# Exploring mutations in a nanobody against a ferritin-like protein

The target is a bacterial ferritin-like domain-containing protein.

Target sequence: MQDALALLIRQLRGAYSGELAAGHAYRGHWRSVRDAAERERIRSIEGEEWHHRKLVGELLAQVGAKPSRVREAIFFVIGKTIAALCHVGGRFVPMYGAGKLERHNIVEYEDAAQYAARCGHDEMIECLLTMAETEWEHEQYFRERVGGHPLLRVFRLWDPPPPKETIRAKKRAA

Starting nanobody, numbered sequentially rather than by an antibody scheme: QVQLQESGGGLVQAGGSLRLSCAASGNISDIYRMGWYRQAPGKEREFVAAIYSDGDIHYADSVKGRFTISRDNAKNTVYLQMNSLKPEDTAVYYCASDDGKYWGQGTQVTVSS

Predicted complex (target, then binder):
Amino acid sequence: MQDALALLIRQLRGAYSGELAAGHAYRGHWRSVRDAAERERIRSIEGEEWHHRKLVGELLAQVGAKPSRVREAIFFVIGKTIAALCHVGGRFVPMYGAGKLERHNIVEYEDAAQYAARCGHDEMIECLLTMAETEWEHEQYFRERVGGHPLLRVFRLWDPPPPKETIRAKKRAA
Amino acid sequence: QVQLQESGGGLVQAGGSLRLSCAASGNISDIYRMGWYRQAPGKEREFVAAIYSDGDIHYADSVKGRFTISRDNAKNTVYLQMNSLKPEDTAVYYCASDDGKYWGQGTQVTVSS
Repeated sequence: MQDALALLIRQLRGAYSGELAAGHAYRGHWRSVRDAAERERIRSIEGEEWHHRKLVGELLAQVGAKPSRVREAIFFVIGKTIAALCHVGGRFVPMYGAGKLERHNIVEYEDAAQYAARCGHDEMIECLLTMAETEWEHEQYFRERVGGHPLLRVFRLWDPPPPKETIRAKKRAA
Repeated sequence: QVQLQESGGGLVQAGGSLRLSCAASGNISDIYRMGWYRQAPGKEREFVAAIYSDGDIHYADSVKGRFTISRDNAKNTVYLQMNSLKPEDTAVYYCASDDGKYWGQGTQVTVSS
């Protein structure tokens, strides 16, 4: 069985670099969106991903760990590539991809909170669950933006997350 | 917890100006965005303007060129200068922090013809 602290550090390193990619990807995304309200909302989501990266970096430092330099370089390239592709994918594809990614991110932060609890870092749990709730709100936004689109016949809508309040309810039960 | 307090609403004739203020207090150190929204009777709440911690500013198309958002970091206060007001600007104006995580109570703006 892998040590809970090692799992937490792996999860935080993944999240730290993933937020770098997300930040750059969302920057390309909102710049490709014409509707002013949608542009501003996605711009605000970029800002929240930057903030999540700062928080995850602080959590990594708290456990004496550092980001992976190789992972940082790889995710930088991924983020820039996705940013560029937002300009050729039309409106639907970036919205759909963002929603699927956010669906995954909810679980990643929930798992990080579980690992923090298992290794005695209960002080991190509130921060991690708050980030999961923020990712939940992002997923809801993108799910709404793609709702009813004809391309859902091909791409198929991803599975929804549980209701937002379950994020904290699951943690208390655990 | 963040508390937002709006002020500056009121009644004004078309073509006039108003300046709204939104003072933020509480755990404000991590606020990265402050924004203004408005809701007219029978309509959905709509985005008006936002200012980010890096100075980036966004406006809705309907207010661009007439409204100016600004920030005084020393007072933790965001302002909305509304010029050349039109009757269609009549609404309750809400201040919001970040992506709508915290909301003010709203302030009524009424523009008479």

Every structure and effect reported here comes from computational prediction, not measurement.

## 1. Y32L and R33K

Both mutations lie in the binder's CDR1 loop. Tyr32 rests against target Gly47 and Glu48, hydrogen-bonding to Glu48 and the Ser44 backbone. Binder Arg33 forms a salt bridge with target Glu40 and touches Ser44.

The prediction for this pair gives its effect on binding as favorable, making it the current lead. Leu32 still touches target Glu48, and Lys33 keeps both of arginine's contacts. Binder Phe47 reaches target Ala37, while binder Asp30 loses target His51 and Lys54. The tyrosine's hydrogen bonds appear dispensable, though neither mutation can be credited alone.

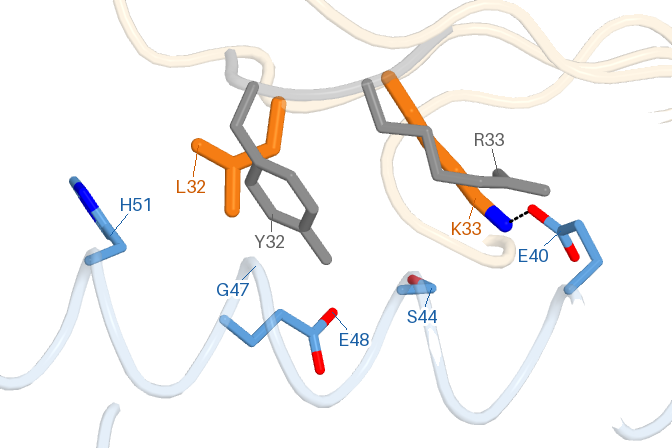
Y32L and R33K, with old side chains in gray, new ones in orange, and target Glu40, Ser44, Gly47, Glu48 and His51 in blue. Here and below, any dashes link polar atoms that lie close in one sampled model; a bond that most other predictions lack is treated as absent in the text.

## 2. Y52R

Binder Tyr52, in CDR2, lies against target Arg43 and Ser44. It hydrogen-bonds to the Glu40 side chain and to the backbones of Glu40 and Ser44.

For Y52R, the computed binding verdict is strongly unfavorable. No reliable binding arrangement emerges. Arginine removes the aromatic ring and brings positive charge near target Arg43, either of which could be costly.

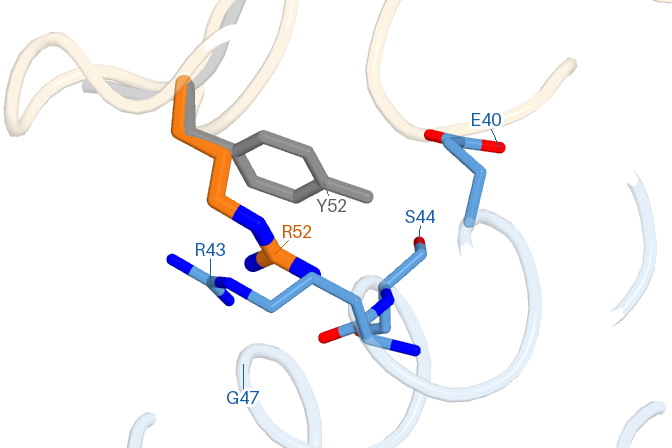
Y52R overlaid on the current lead's pose, with target Glu40, Arg43, Ser44 and Gly47.

## 3. K33R and D99S

Binder Lys33 pairs with target Glu40 and touches Ser44. In CDR3, Asp99 forms a salt bridge with target Arg41 and a hydrogen bond with Ser44, while sitting near the acidic Glu40 and Glu48.

This variant is predicted to leave the binder far less able to bind, and its position on the target is uncertain. Because the starting design accommodates Arg33, suspicion falls on Ser99, which cannot keep the salt bridge.

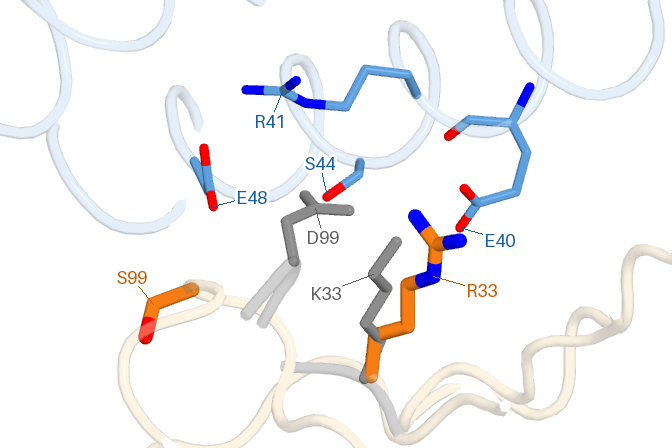
K33R and D99S overlaid on the current lead's pose, with target Glu40, Arg41, Ser44 and Glu48.

## 4. D56T and D99L

Each of these binder aspartates pairs with a target arginine: Asp56 in CDR2 with Arg43, and Asp99 with Arg41.

The modelled effect on binding is strongly unfavorable, with no dependable complex to inspect. Removing two charge pairs at once is a plausible cause, though their shares cannot be separated.

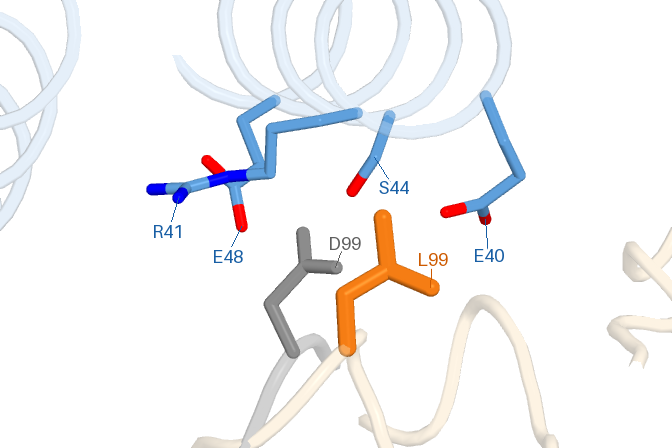
D99L overlaid on the current lead's pose, with target Glu40, Arg41, Ser44 and Glu48.

## 5. H58F

Binder His58, in CDR2, sits against target Glu40 and Arg43.

Looking at H58F, the predicted binding verdict is favorable, and the mutation joins the current lead. Phe58 keeps both contacts and adds target Trp30. A nonpolar ring probably suits the surface formed by tryptophan and the hydrocarbon portions of the two charged side chains better than polar histidine does.

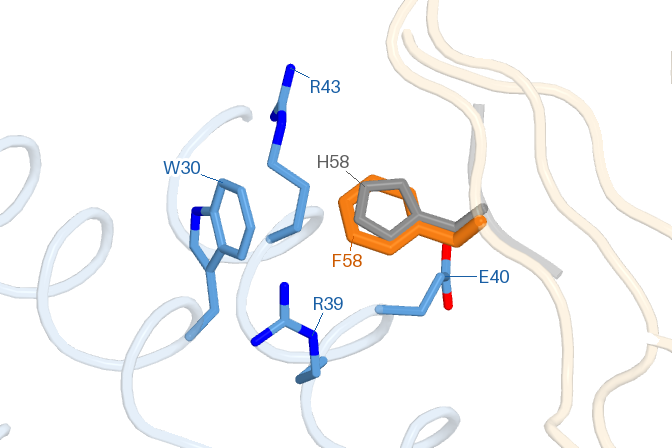
H58F with target Trp30, Arg39, Glu40 and Arg43.

## 6. Y59K

The next CDR2 residue, Tyr59, only grazes target Ala36.

The Y59K variant is expected to leave the binder less able to bind. Lys59 is equally peripheral, and binder Phe58 gains a contact with target Arg39. These contacts do not explain the decline.

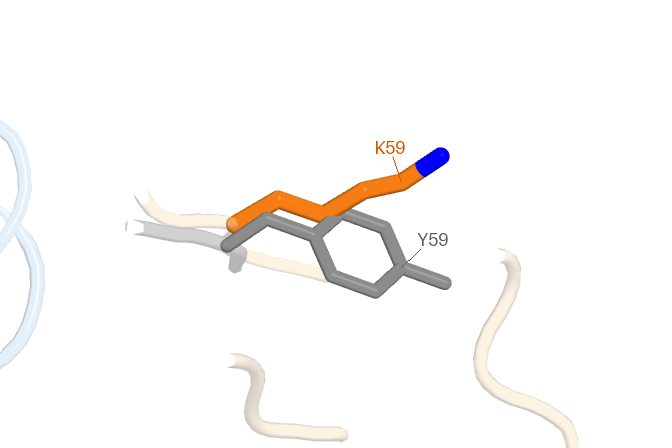
Y59K, with no target residue near enough to draw.

## 7. F58L and Y59R

Binder Phe58 nestles against target Trp30, Glu40 and Arg43, while its neighbor Tyr59 brushes target Ala36.

The calculation rates the pair's effect on binding as strongly unfavorable and cannot place the binder with confidence. Leucine may cover the Trp30 patch poorly, but replacing Tyr59 is already unfavorable in variant 6, so either mutation could contribute.

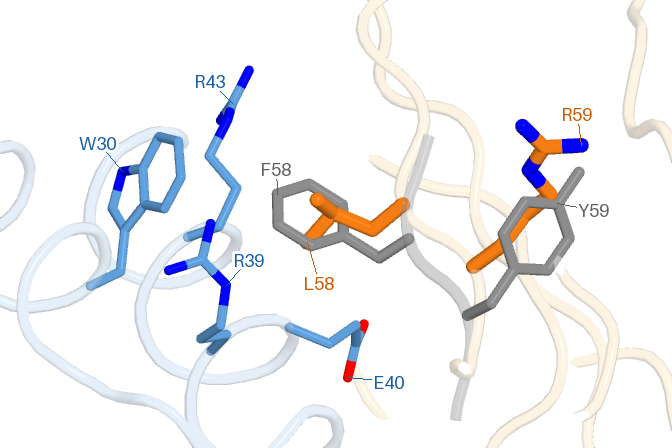
F58L and Y59R with target Trp30, Arg39, Glu40 and Arg43.

## 8. A50R and Y59I

In the binder's CDR2, the small Ala50 touches target Glu40, and Tyr59 just reaches target Ala36.

Here the computed binding verdict is strongly unfavorable, and no convincing pose results. Although arginine could in principle pair with Glu40, it may be too bulky for alanine's space. Losing Tyr59 may add to the cost.

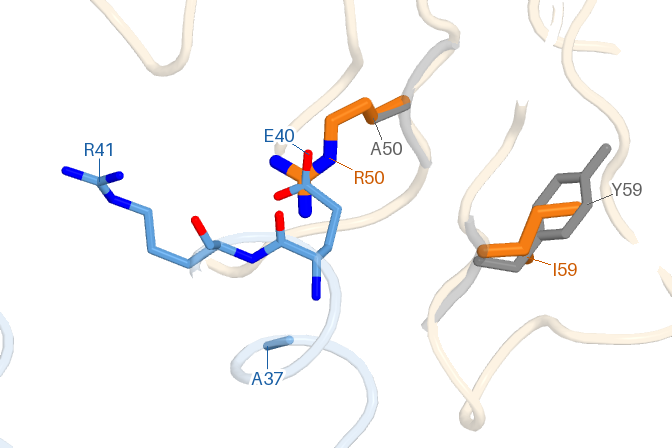
A50R and Y59I overlaid on the current lead's pose, with target Ala37, Glu40 and Arg41.

## 9. L32F

Binder Leu32, introduced in variant 1, contacts only target Glu48.

L32F is predicted to leave the binder better able to bind, and it enters the current lead. Phe32 covers target Gly47 as well as Glu48. Binder Asp30 regains its salt bridge with target Lys54, and binder Phe58 reaches target Arg39. Glycine leaves an exposed patch on a helix, which a flat ring probably covers better than branched leucine.

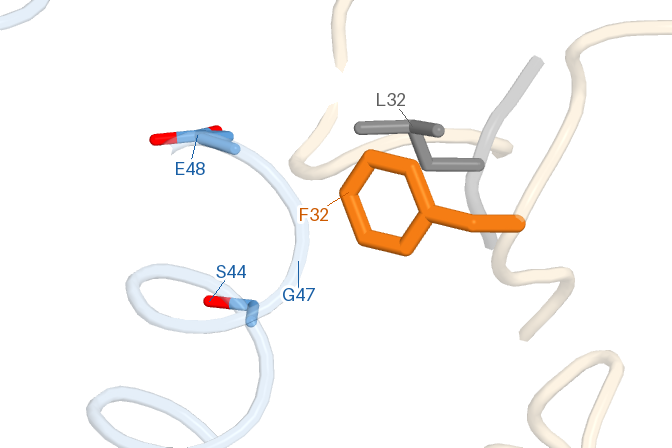
L32F with target Ser44, Gly47 and Glu48.

## 10. Y52R and D99E

Binder Tyr52 engages target Glu40, Arg43 and Ser44. Binder Asp99 pairs with target Arg41, hydrogen-bonds to Ser44 and touches Glu48.

The predicted effect on binding is strongly unfavorable. The binder adopts a different pose, with Arg52 bridging to target Glu48 and Glu99 moving to target His52, Leu55, Thr130, Met131 and Thr134. These new contacts apparently cannot replace the old ones. Y52R is already damaging alone, so this says little about glutamate at position 99.

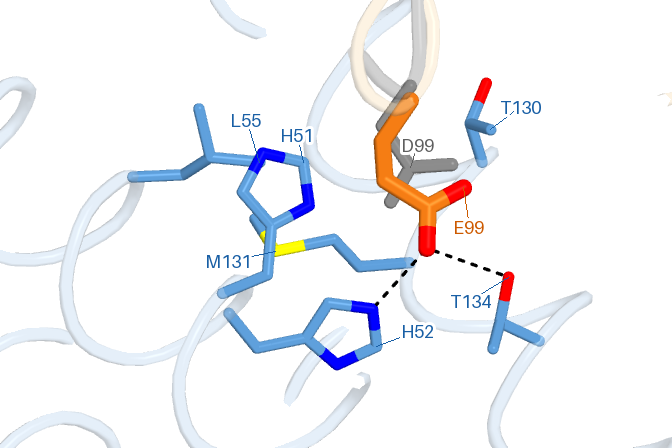
D99E with the earlier binder overlaid on the new pose, near target His51, His52, Leu55, Thr130, Met131 and Thr134.

## 11. F58M and D99K

Binder Phe58 contacts target Trp30, Arg39, Glu40 and Arg43, while binder Asp99 offsets the charge of target Arg41.

For this pair, the modelled binding verdict is strongly unfavorable. Met58 keeps the ring's partners, but Lys99 finds no stable contact, and binder Asp30 and Phe32 lose contacts despite gains elsewhere. Repulsion between Lys99 and target Arg41 is the likelier cause.

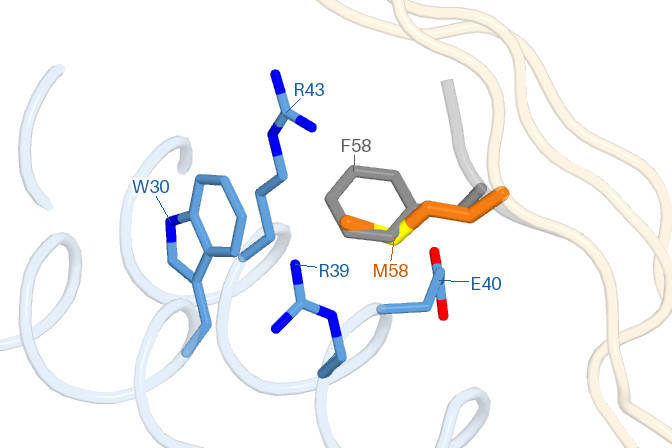
F58M with target Trp30, Arg39, Glu40 and Arg43.

## 12. G100R

Binder Gly100, in CDR3, has no consistent contact with the target.

G100R is expected to leave the binder about as able to bind as before, so the current lead stands. Arg100 lies near the like-charged target Arg41, and binder Phe47 picks up target Ala37. The position seems to have room for a large side chain.

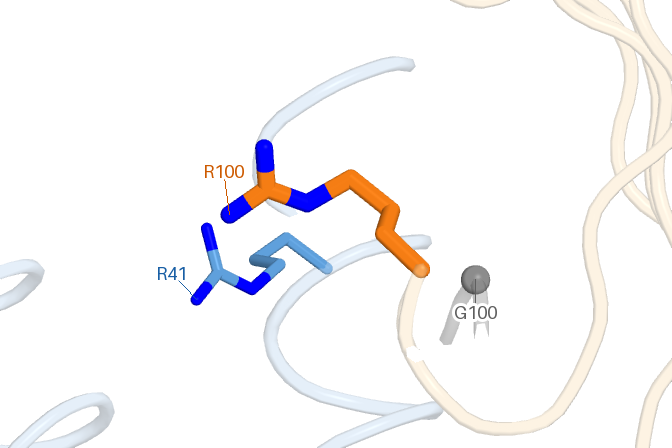
G100R with target Arg41.

## 13. D98N

Binder Asp98, also in CDR3, makes only glancing contact with target Glu48.

The computed effect of D98N on binding is essentially null, and the current lead is unchanged. Asn98 has no lasting target contact, suggesting that removing this peripheral charge matters little by itself.

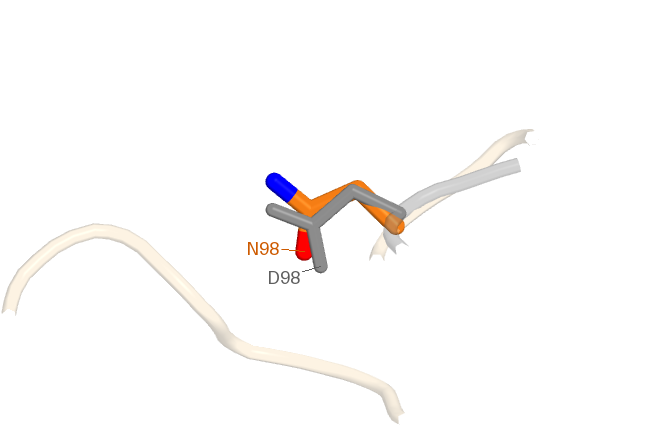
D98N, with no target residue near enough to draw.

## 14. Y52H and D99W

Binder Tyr52 hydrogen-bonds to target Glu40 and the helix backbone, while binder Asp99 engages target Arg41, Ser44 and Glu48.

The predicted binding verdict on this pair is unfavorable. His52 keeps the bond to the Glu40 side chain but loses those to the backbone. Trp99 lies against aspartate's former partners without the salt bridge or hydrogen bond, and binder Phe32 loses target Gly47. Packing may partly compensate for the missing polar interactions.

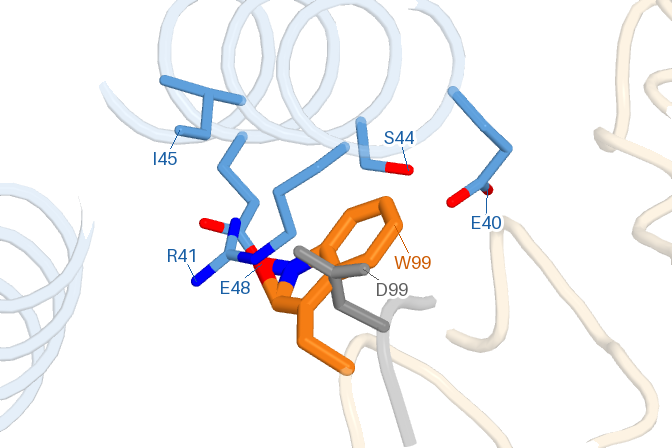
D99W with target Glu40, Arg41, Ser44, Ile45 and Glu48.

## 15. D56N and D99G

Binder Asp56 touches target Trp30 and pairs with Arg43, and binder Asp99 pairs with target Arg41.

This variant is predicted to be far less able to bind, and it yields no trustworthy pose. Asparagine preserves aspartate's shape without its charge, while glycine removes the side chain and may loosen CDR3. As in variant 4, the lost salt bridges are a likely cause.

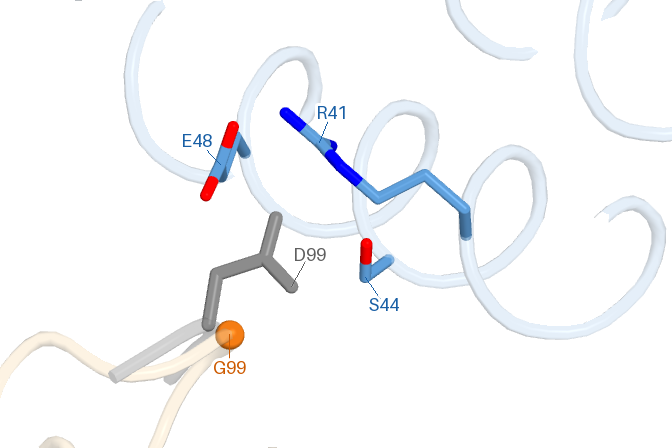
D99G overlaid on the current lead's pose, with target Arg41, Ser44 and Glu48.

## 16. K33H and F58W

Binder Lys33 forms a salt bridge with target Glu40, and binder Phe58 occupies the patch beside target Trp30.

The modelled effect on binding is strongly unfavorable, leaving the complex poorly defined. Histidine, shorter and mostly uncharged, is probably a weak partner for Glu40, and tryptophan may overfill the patch. Either could be responsible.

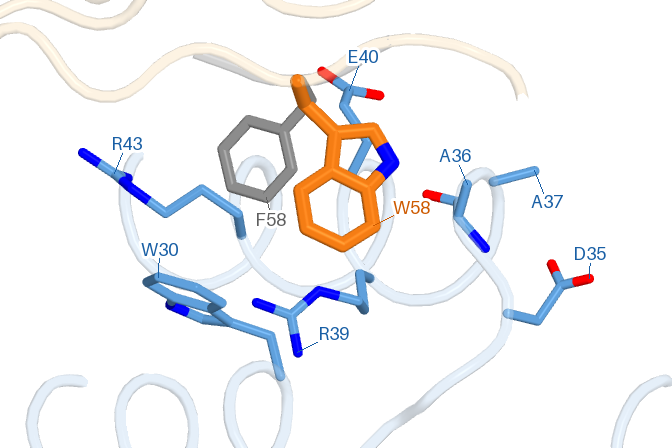
F58W overlaid on the current lead's pose, with target residues including Trp30, Arg39, Glu40 and Arg43.

## 17. A50Q and D99N

Binder Ala50 abuts target Glu40, while binder Asp99 bonds to target Arg41 and Ser44.

For these mutations, the computed binding verdict is strongly unfavorable, with no reliable placement of the binder. Glutamine may crowd Glu40, and asparagine, though able to hydrogen-bond, cannot form a salt bridge.

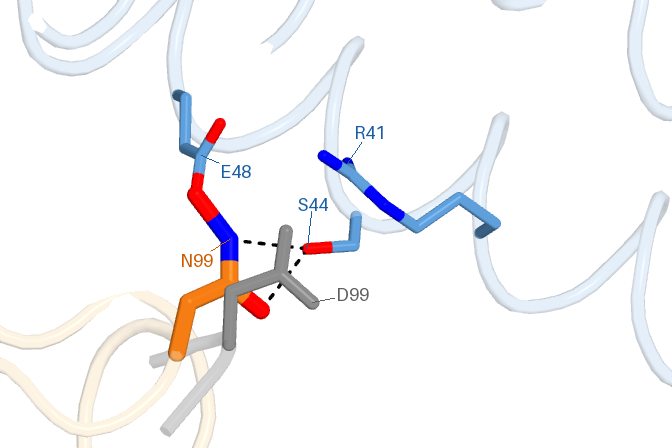
D99N with target Arg41, Ser44 and Glu48.

## 18. D98N and G100R

This variant combines the mutations of variants 12 and 13, on either side of binder Asp99. Asp98 skims target Glu48, and Gly100 has no stable partner.

Together they are predicted to leave the binder better able to bind, and both join the current lead. Asn98 lightly touches target Ser44 and Glu48, and Arg100 now rests against target Arg41 despite their like charges. Binder Asp99 gains a hydrogen bond to target His138 and a backbone hydrogen bond with Glu48, whose charge is no longer close to its own. Binder Phe58 loses target Arg39. Since each mutation is neutral alone, they probably cooperate to seat Asp99 better.

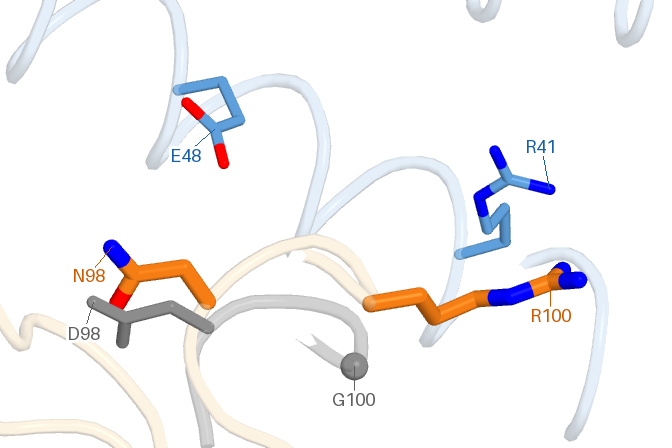
D98N and G100R with target Arg41 and Glu48.

## The final design and what the target wants

Variant 18 is the best design overall, carrying Y32F, R33K, H58F, D98N and G100R. It is predicted to bind far better than the starting nanobody, with a confidently modelled interface.

Final sequence: QVQLQESGGGLVQAGGSLRLSCAASGNISDIFKMGWYRQAPGKEREFVAAIYSDGDIFYADSVKGRFTISRDNAKNTVYLQMNSLKPEDTAVYYCASNDRKYWGQGTQVTVSS

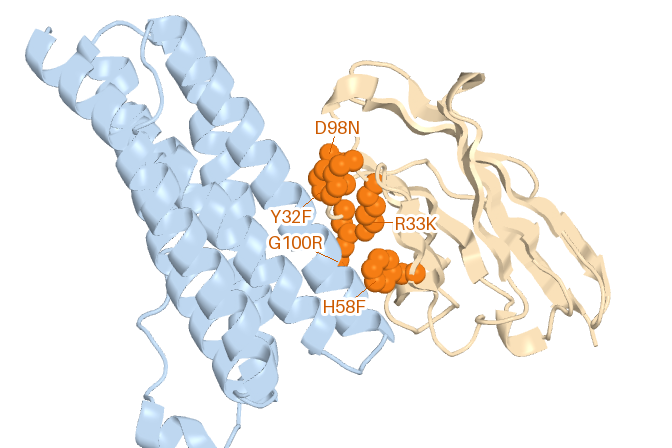
The final complex, with the target in pale blue, the binder in pale orange and side chains that differ from the start as orange spheres.

The predictions favor a binder that matches the charges along this helical site. Binder Lys33 pairs with target Glu40, binder Asp54 and Asp56 with target Arg43, binder Asp99 with target Arg41, and binder Lys101 with target Glu137. Asp54 and Lys101 are never varied, so their importance is inferred from contacts alone. Around binder Asp99, Asn98 and Arg100 are favored as a pair.

Between the charges, the predictions favor aromatic rings: binder Phe32 over target Gly47, Glu48 and His51, binder Phe58 against target Trp30, and binder Tyr52, which both packs and hydrogen-bonds, at target Glu40, Arg43 and Ser44.

They argue against arginine at binder position 52 and lysine at 59, even though the latter hardly meets the target. Every variant that replaces Asp99 or Asp56, enlarges Ala50 or exchanges Phe58 also fares worse. Each of those carries a second mutation, so keeping these residues is a cautious inference, best supported for Asp99.